User: What surface of the target does this minibinder cover?

Expert: The target is a cyclic nucleotide-binding protein from Mucilaginibacter. The 94-residue binder lies across its N-terminal segment and neighbouring strands and loops, a mix of nonpolar and charged surface. All structures and binding effects here are computed, not measured.

User: Here are the sequences.

Target: MKKHHPILNRLYKLYDTYKPQSAATYAYLDEVIGAKFYPEDEILYVPGEIIDQIFFLASGNMVAYNFTDSGDKQVLQIYRENEHVAGQSFTRQIPSTYYLMVCAGSYTLQMTRDQLDDVYRKFPETQELGRIRLSTAEEKEVRHKQLLFLPGIQMVETFYKEYPELIEPGKVLRDRDIASYLLLAEGSLRDLRNRLLREGLLKLPAKEGENTLKYG

Starting binder, our first reference: DDDDDDDDEKEMQKLRVSILLEWLDEEAEEFKSKVKTENFSYKEKKILFTLFVKFLVRVVKKFIFKYPNGDDYKFDNLFIELKKKIKKLYRKLF

Folding the sequences together gives this model.
Amino acid sequence: MKKHHPILNRLYKLYDTYKPQSAATYAYLDEVIGAKFYPEDEILYVPGEIIDQIFFLASGNMVAYNFTDSGDKQVLQIYRENEHVAGQSFTRQIPSTYYLMVCAGSYTLQMTRDQLDDVYRKFPETQELGRIRLSTAEEKEVRHKQLLFLPGIQMVETFYKEYPELIEPGKVLRDRDIASYLLLAEGSLRDLRNRLLREGLLKLPAKEGENTLKYG
Amino acid sequence: DDDDDDDDEKEMQKLRVSILLEWLDEEAEEFKSKVKTENFSYKEKKILFTLFVKFLVRVVKKFIFKYPNGDDYKFDNLFIELKKKIKKLYRKLF
Repeated sequence: MKKHHPILNRLYKLYDTYKPQSAATYAYLDEVIGAKFYPEDEILYVPGEIIDQIFFLASGNMVAYNFTDSGDKQVLQIYRENEHVAGQSFTRQIPSTYYLMVCAGSYTLQMTRDQLDDVYRKFPETQELGRIRLSTAEEKEVRHKQLLFLPGIQMVETFYKEYPELIEPGKVLRDRDIASYLLLAEGSLRDLRNRLLREGLLKLPAKEGENTLKYG
Repeated sequence: DDDDDDDDEKEMQKLRVSILLEWLDEEAEEFKSKVKTENFSYKEKKILFTLFVKFLVRVVKKFIFKYPNGDDYKFDNLFIELKKKIKKLYRKLF
């Protein structure tokens, strides 16, 4: 897959807000960062595998999930555009406890753990980017926990304001997946979302591009 | 809704479309190479080509569903480009 330099520059713009890096550093990152487009949903890793790549979602979504003993999907994390995806398995190079899936239509930038270690060796100042990334990941987990403490209608409103791309069922994720992430019954999620739409507190995307068809 | 956010989203959508069009070119070239390397009959080539076209159409439909941008990148533009790539591939194989 050919790399798109404008997309790499979006990643580097983010890094500049953390701690600006030298032109030589970005030139090296141009060489080692891989890119891939995903035409369909794809499971990248399953439990027991070591996640040996760190990802940046230049476009699209990823999901970390597992299953209950009864076979129900448990969504542990939802990743959106402009987020890194690494987790404990990548950071510690230990077996993953969960599935990691990329959603159809996503475009990712990635590097292996060996490539990242080499970047740190050659350009030690990039280690600060790694620390900030870990801090950002921690903030995301705290926000998820805080979301779960909200009363149900406030929880659903807050969720869809943060993830507006998920408001249409089946477009990116099914309602059962979102309900799992929010620890709601699927029916409760639907009822609360519909109420928020009726009351004008949430809005569907403009009709002229909207597709209401369910994937399935 | 300030001007910077609008421009960034328009630029991002141009990049998403560019990525899709490049992916379509790469897939078409890979399909052509595979079909030409194998000694498929004319009937076999037609079946494989039909299945491949259906796959590409599905991918483009999913893309448009996921990234609707009103009037700027309408369905017609992407399907026009897809049709051009399919016609080019057909001429190279048949």

The first step makes binder edits E22G and K66E. E22 touches target K2 and hydrogen-bonds to H4; K66 bonds to the target's A104 backbone and rests on V172. What is the expected binding outcome?

Expert: Probably greatly diminished binding, with no reliable pose. Glycine removes a polar side chain and tends to weaken helices, while K66E reverses a charge. Either could be responsible.

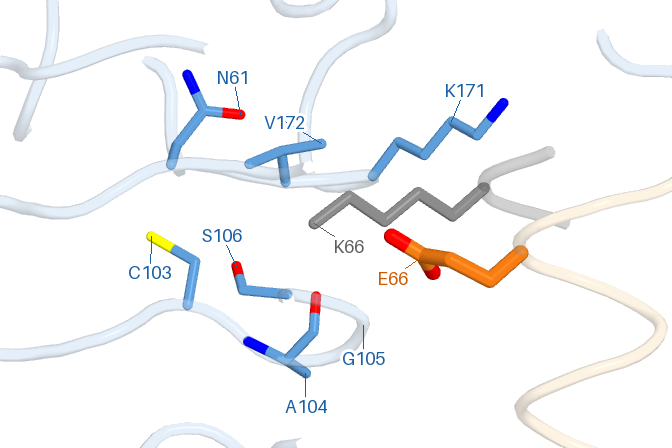
K66E near target A104, G105 and V172, with the old side chain gray, the new one orange and target residues blue. Each close-up shows one of several predicted models, with close polar atoms joined by dashes; some don't hold up in repeat predictions, and the text doesn't count them.

User: Next come R16A and Y67N. Both old residues hydrogen-bond to target S59; R16 also pairs with target E81, and Y67 bonds to the G105 backbone. True or false: variant and reference bind about equally?

Expert: False; predicted binding is far worse, and the placement is uncertain. The shorter side chains probably cannot reach those partners.

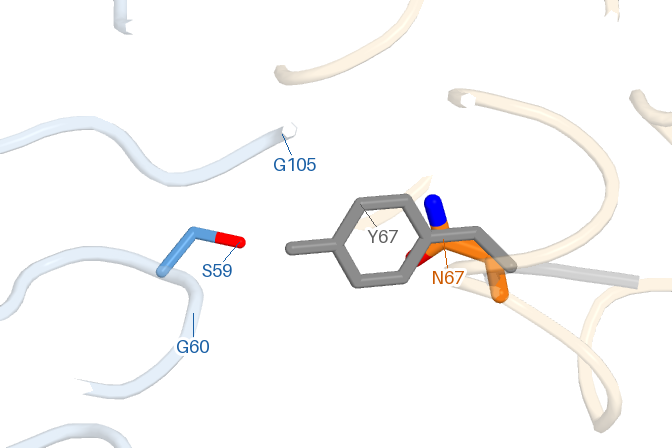
Y67N laid onto the earlier pose, near target S59, G60 and G105.

User: W23 covers target M1, F37 and P39, while K62 grazes P39 and E40. With W23Y and K62L, does the binder hold on differently?

Expert: Yes, it is predicted to lose much of its hold. Y23 keeps target F37 and P39 but misses M1, and L62 only brushes P39. Binder D8 also loses its salt bridge to target R10. The smaller ring may cover this nonpolar patch less well, though K62L could contribute.

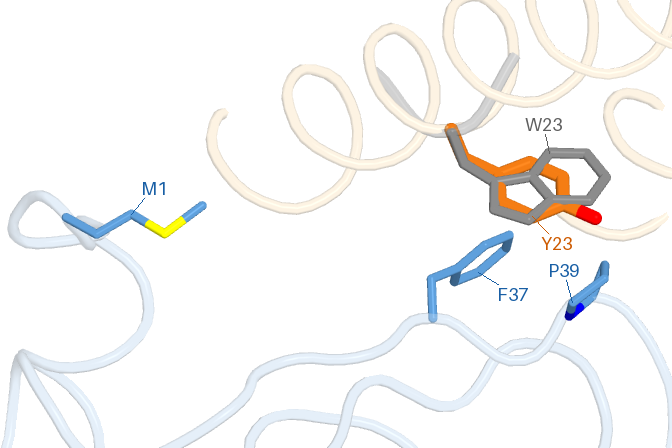
W23Y beside target M1, F37 and P39.

User: What is expected of N69R and G70P, in the loop after the binder's second helix? N69 has no lasting target contact, and G70 skims target E208.

Expert: Probably improved binding, so this becomes the reference. R69 forms a salt bridge with target E208, while P70 makes no persistent contact. The charge pair may help, and proline may stiffen the loop, but their shares are unknown.

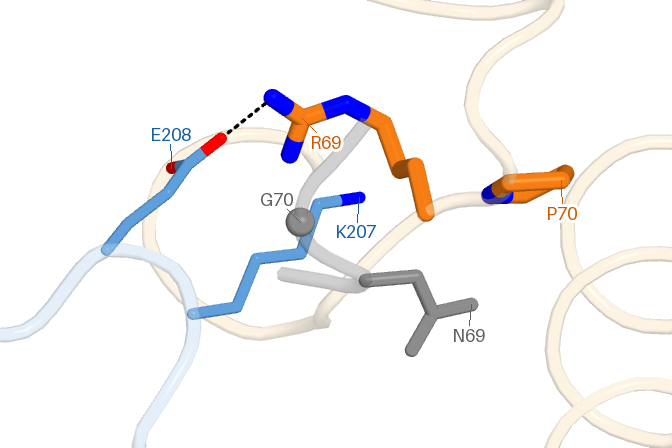
N69R and G70P near target K207 and E208.

User: Take E11Q and I19F. E11 is clear of the target; I19 nestles among target H4, I7, F37 and Y107. Are variant and reference about equal?

Expert: No, modelled binding is far worse. Q11 stays clear, and F19 keeps only target I7 and Y107. A rigid ring plausibly fits this hollow less well than branched isoleucine.

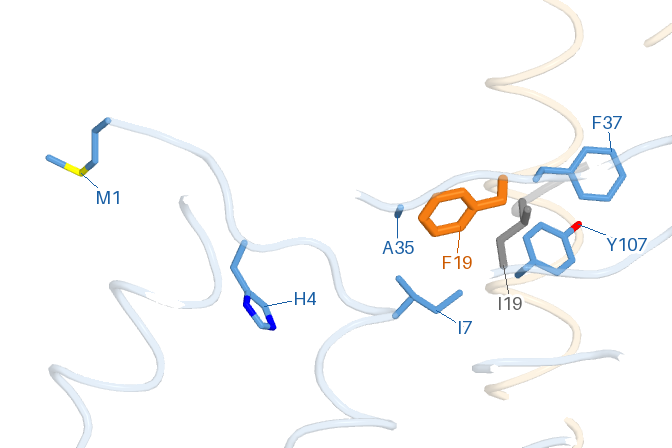
I19F among target H4, I7, F37 and Y107.

User: R16 bonds to target S59 and E81, and W23 now rests on target F37 and P39. Do R16T and W23F change the hold?

Expert: Yes, the predicted hold is far weaker, with no dependable pose. Threonine lacks arginine's reach and charge, and phenylalanine offers less surface than tryptophan, so both are suspects.

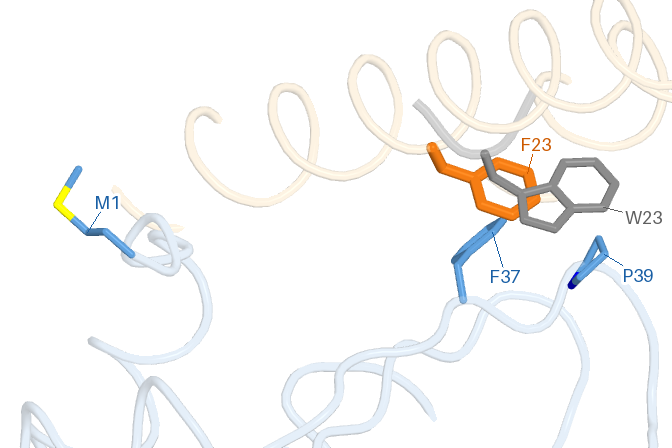
W23F beside target M1, F37 and P39.

User: What should we expect from E11R and F65N? E11 has no regular partner, and F65 leans on target K171.

Expert: Probably diminished binding. R11 finds no partner, while N65 still touches target K171 and makes a backbone hydrogen bond with it. The contacts do not explain the decline.

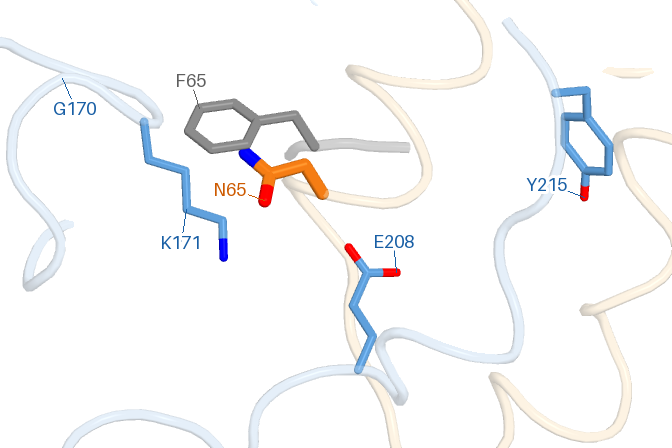
F65N near target G170, K171 and E208.

User: R58 forms a salt bridge with target E40, and F65 lies against target K171. Claim: R58Y with F65V binds about like the reference.

Expert: False; it is computed to bind far worse. Y58 hardly reaches target E40, while V65 keeps K171 and adds a backbone hydrogen bond. Losing the charge pair in this pose, the large ring at 65, or both may be costly.

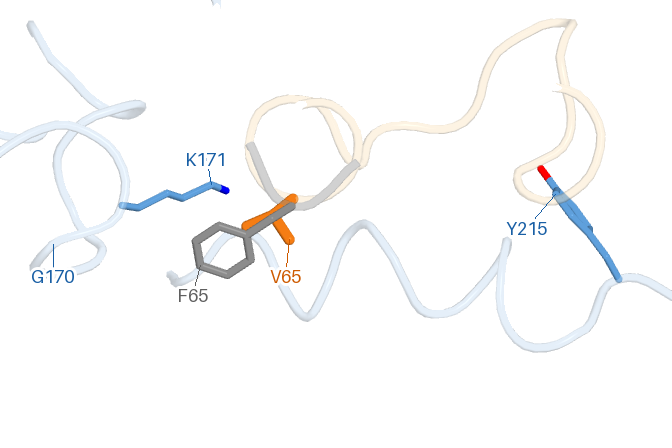
F65V near target G170, K171 and Y215.

User: E22 touches and hydrogen-bonds to target H4, while L24 has no stable target contact. Both are in the binder's first helix. Do E22D and L24Y alter its hold?

Expert: Yes, it is predicted to hold on better, and both edits join the reference. D22 retains target H4, and Y24 stays off the interface. The pose shifts: binder L15 gains target R10, V57 gains L213, and V59 gains F37. Meanwhile, binder L20 leaves target F37, F65 leaves K171, and K66 loses its bond to A104. The new seating may explain the gain, but neither edit can be credited alone.

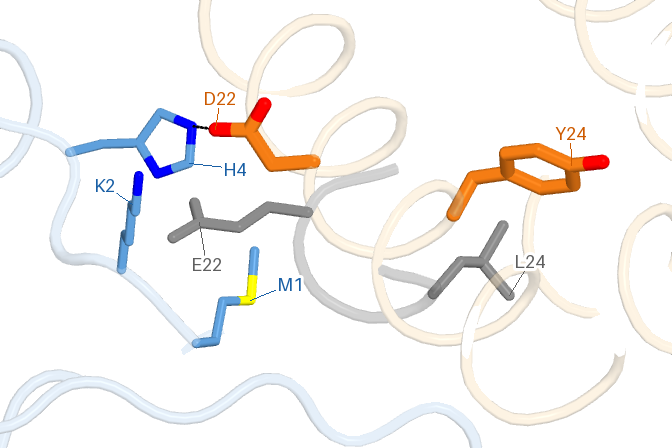
E22D and L24Y, with target M1, K2 and H4.

User: What is the expected outcome of K10R and R58K? In this pose, neither binder position keeps a target contact.

Expert: Probably unchanged binding, so the reference stays. Neither new residue engages the target, and both keep their positive charge, which may explain the tolerance. Binder R69 trades its salt bridge to target E208 for a bond to the A206 backbone.

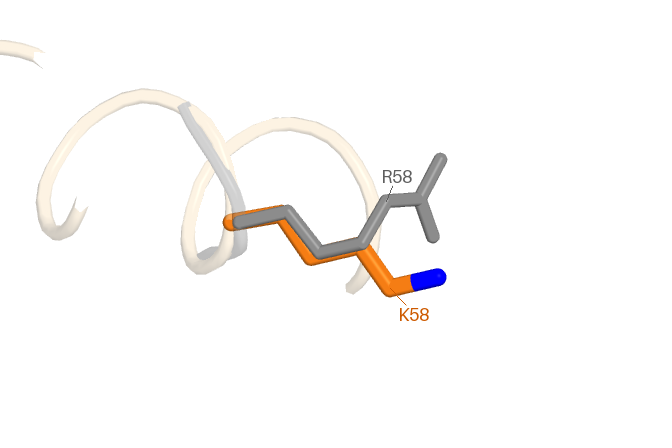
R58K, with no target residue close enough to draw.

User: K66 now bonds to the target's G105 backbone and touches E165 and V172. Y67 bonds to target S59 and the G60 backbone, and touches E165. True or false: K66L with Y67F matches the reference?

Expert: False; predicted binding is far worse. The pose moves, leaving L66 against target K171 and F67 without a lasting contact. Both edits strip away hydrogen-bonding groups, which this polar patch seems to need.

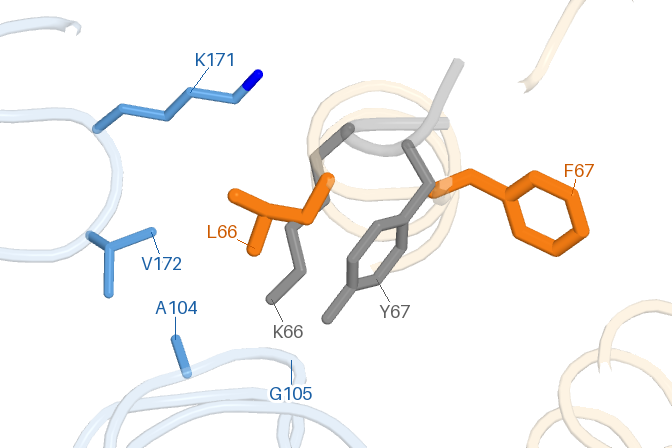
K66L and Y67F near target A104, G105, K171 and V172, with the old binder laid onto the new pose.

User: Now pair Y67F with L51K. L51 is off the interface, and Y67 has those same bonds to target S59 and G60. Does the hold change?

Expert: Yes, it weakens in the prediction. K51 makes no contact; F67 still touches target E165 but loses both hydrogen bonds, and binder R69 loses target E208. The missing hydroxyl is a likely cause, though lysine replacing leucine could also disturb the binder's fold.

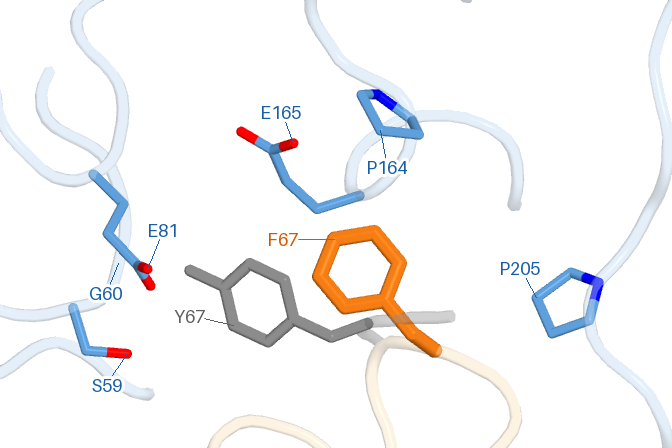
Y67F near target S59, G60 and E165.

User: What is expected of Q13N with W23Y? Q13 has no consistent target partner, and W23 spans target M1, F37 and P39.

Expert: Probably much diminished binding. N13 remains unengaged and Y23 keeps all three neighbours, so those contacts alone do not explain it. Binder L15 loses target R10, and F55 loses E40. Every variant replacing W23 fares badly, suggesting its broad ring matters, although asparagine also suits helices poorly.

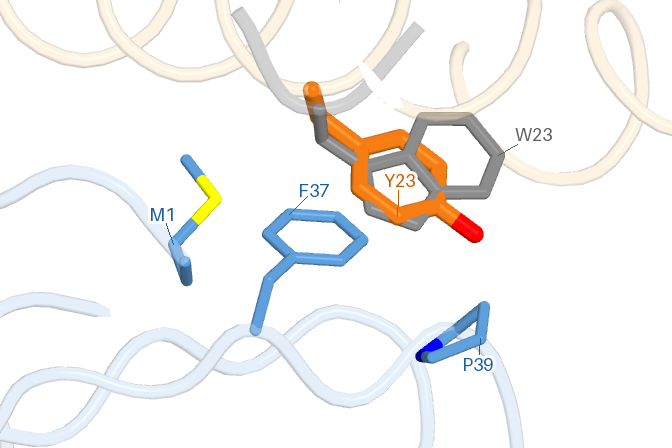
W23Y against target M1, F37 and P39.

User: E26 touches target M1, and V59 sits on target F37 and P39. Is a variant with E26S and V59I about equal to the reference?

Expert: No, it is predicted to bind far worse. S26 loses target M1, while I59 keeps both neighbours. Serine may be too short, or isoleucine's extra carbon may crowd a snug site.

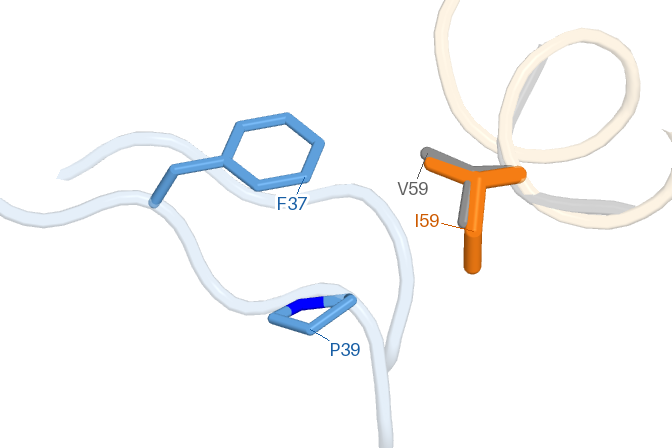
V59I beside target F37 and P39.

User: R16 links to target S59 and E81, while K54 has no regular target contact. Do R16L and K54Q affect the hold?

Expert: Yes, the modelled hold is far poorer, with no trustworthy pose. Leucine can make neither of arginine's bonds. Alanine, threonine and leucine at 16 all accompany this result, which points to R16, though each comes with another edit.

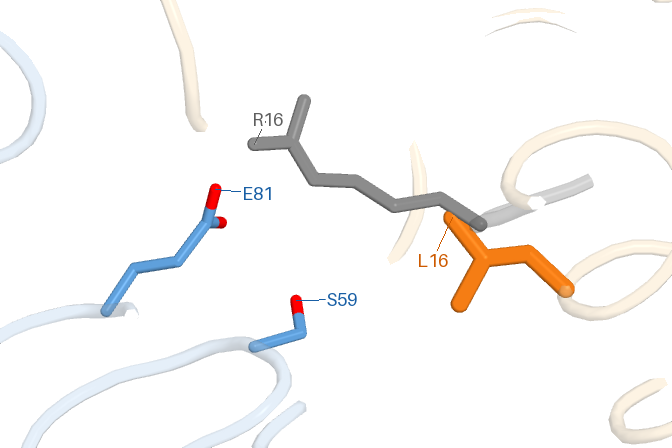
R16L near target S59 and E81.

User: L15 lies against target P6, I7 and R10, and R69 pairs with target E208. What is the expected outcome of L15Q and R69P?

Expert: Probably far weaker binding, and no pose is convincing. Glutamine brings a polar amide to a largely nonpolar contact, while proline removes the charge and constrains the loop. Either might unseat the binder.

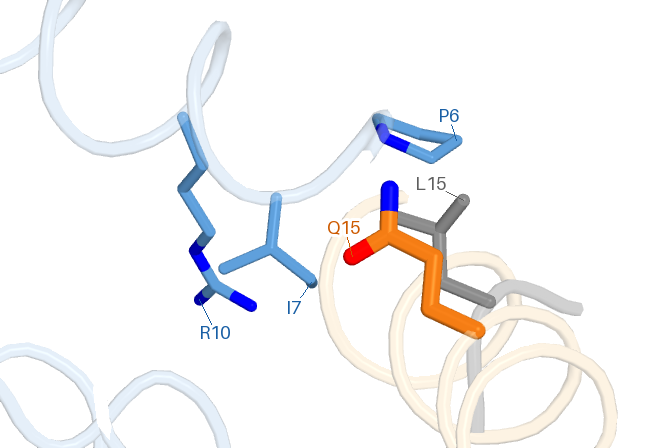
L15Q near target P6, I7 and R10.

User: V53 is off the interface, and L82, in the binder's third helix, brushes target L213. Claim: V53M with L82E binds about like the reference.

Expert: False; computed binding is worse. Neither new residue holds a target contact. Binder K62 gains a bond to the target's K171 backbone, but binder F79 loses target G209 and L213. A charge beside that nonpolar contact may disrupt it, though M53 could alter the binder's internal packing.

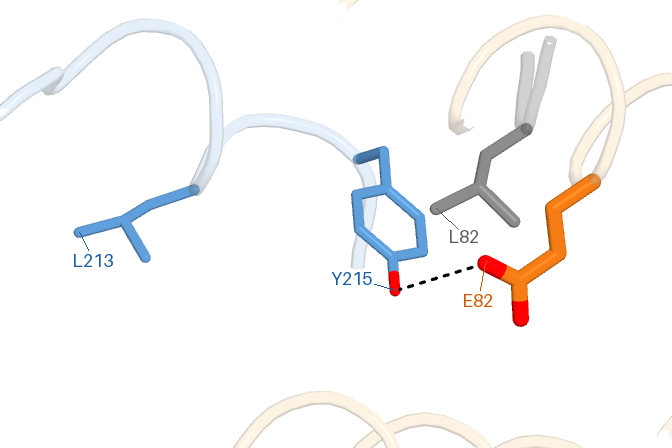
L82E near target L213 and Y215.

User: L15 meets target P6, I7 and R10, and K62 now rests on target A104. With L15M and K62L, is the hold any different?

Expert: Yes, it is predicted to be far weaker, with the placement unresolved. Methionine is nonpolar too, so leucine's branched shape may matter at 15. However, K62L appears in both this and an earlier poor variant, so it could be the cause.

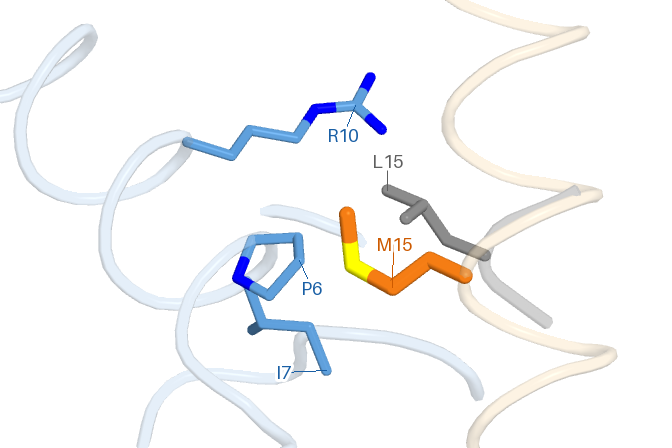
L15M near target P6, I7 and R10.

User: Which design comes out best overall?

Expert: The reference carrying E22D, L24Y, N69R and G70P. It has a confidently modelled interface and is predicted to bind far better than the start.

Final binder: DDDDDDDDEKEMQKLRVSILLDWYDEEAEEFKSKVKTENFSYKEKKILFTLFVKFLVRVVKKFIFKYPRPDDYKFDNLFIELKKKIKKLYRKLF

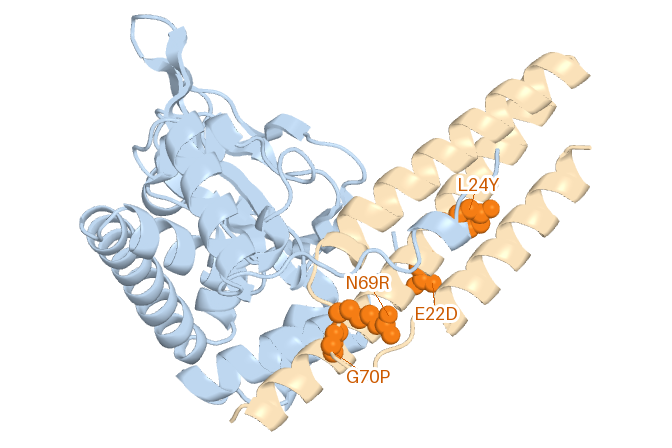
The whole final complex, with the target pale blue, the binder pale orange and side chains that differ from the start as orange spheres.

User: What does this target want from a binder?

Expert: The predictions favor closely fitted nonpolar side chains: binder L15 on target P6 and I7, I19 between I7, F37 and Y107, and W23 and V59 over F37 and P39. In the final model, binder F63 also covers target F37 and Y107, while F65 and F79 meet target L213.

Around these, they favor polar groups with the right reach: binder R16 for target S59 and E81, Y67's hydroxyl for S59 and G60, K66 for the G105 backbone, and D22 for H4. Binder R69 near target E208 also looks useful, although one variant loses that salt bridge with no clear predicted cost.

They argue against shrinking W23 or F65, enlarging I19 or V59, replacing L15 or K62, putting a charge at 82, and removing the polar groups at 16, 66 and 67. Because every step changes two residues, each preference remains an inference.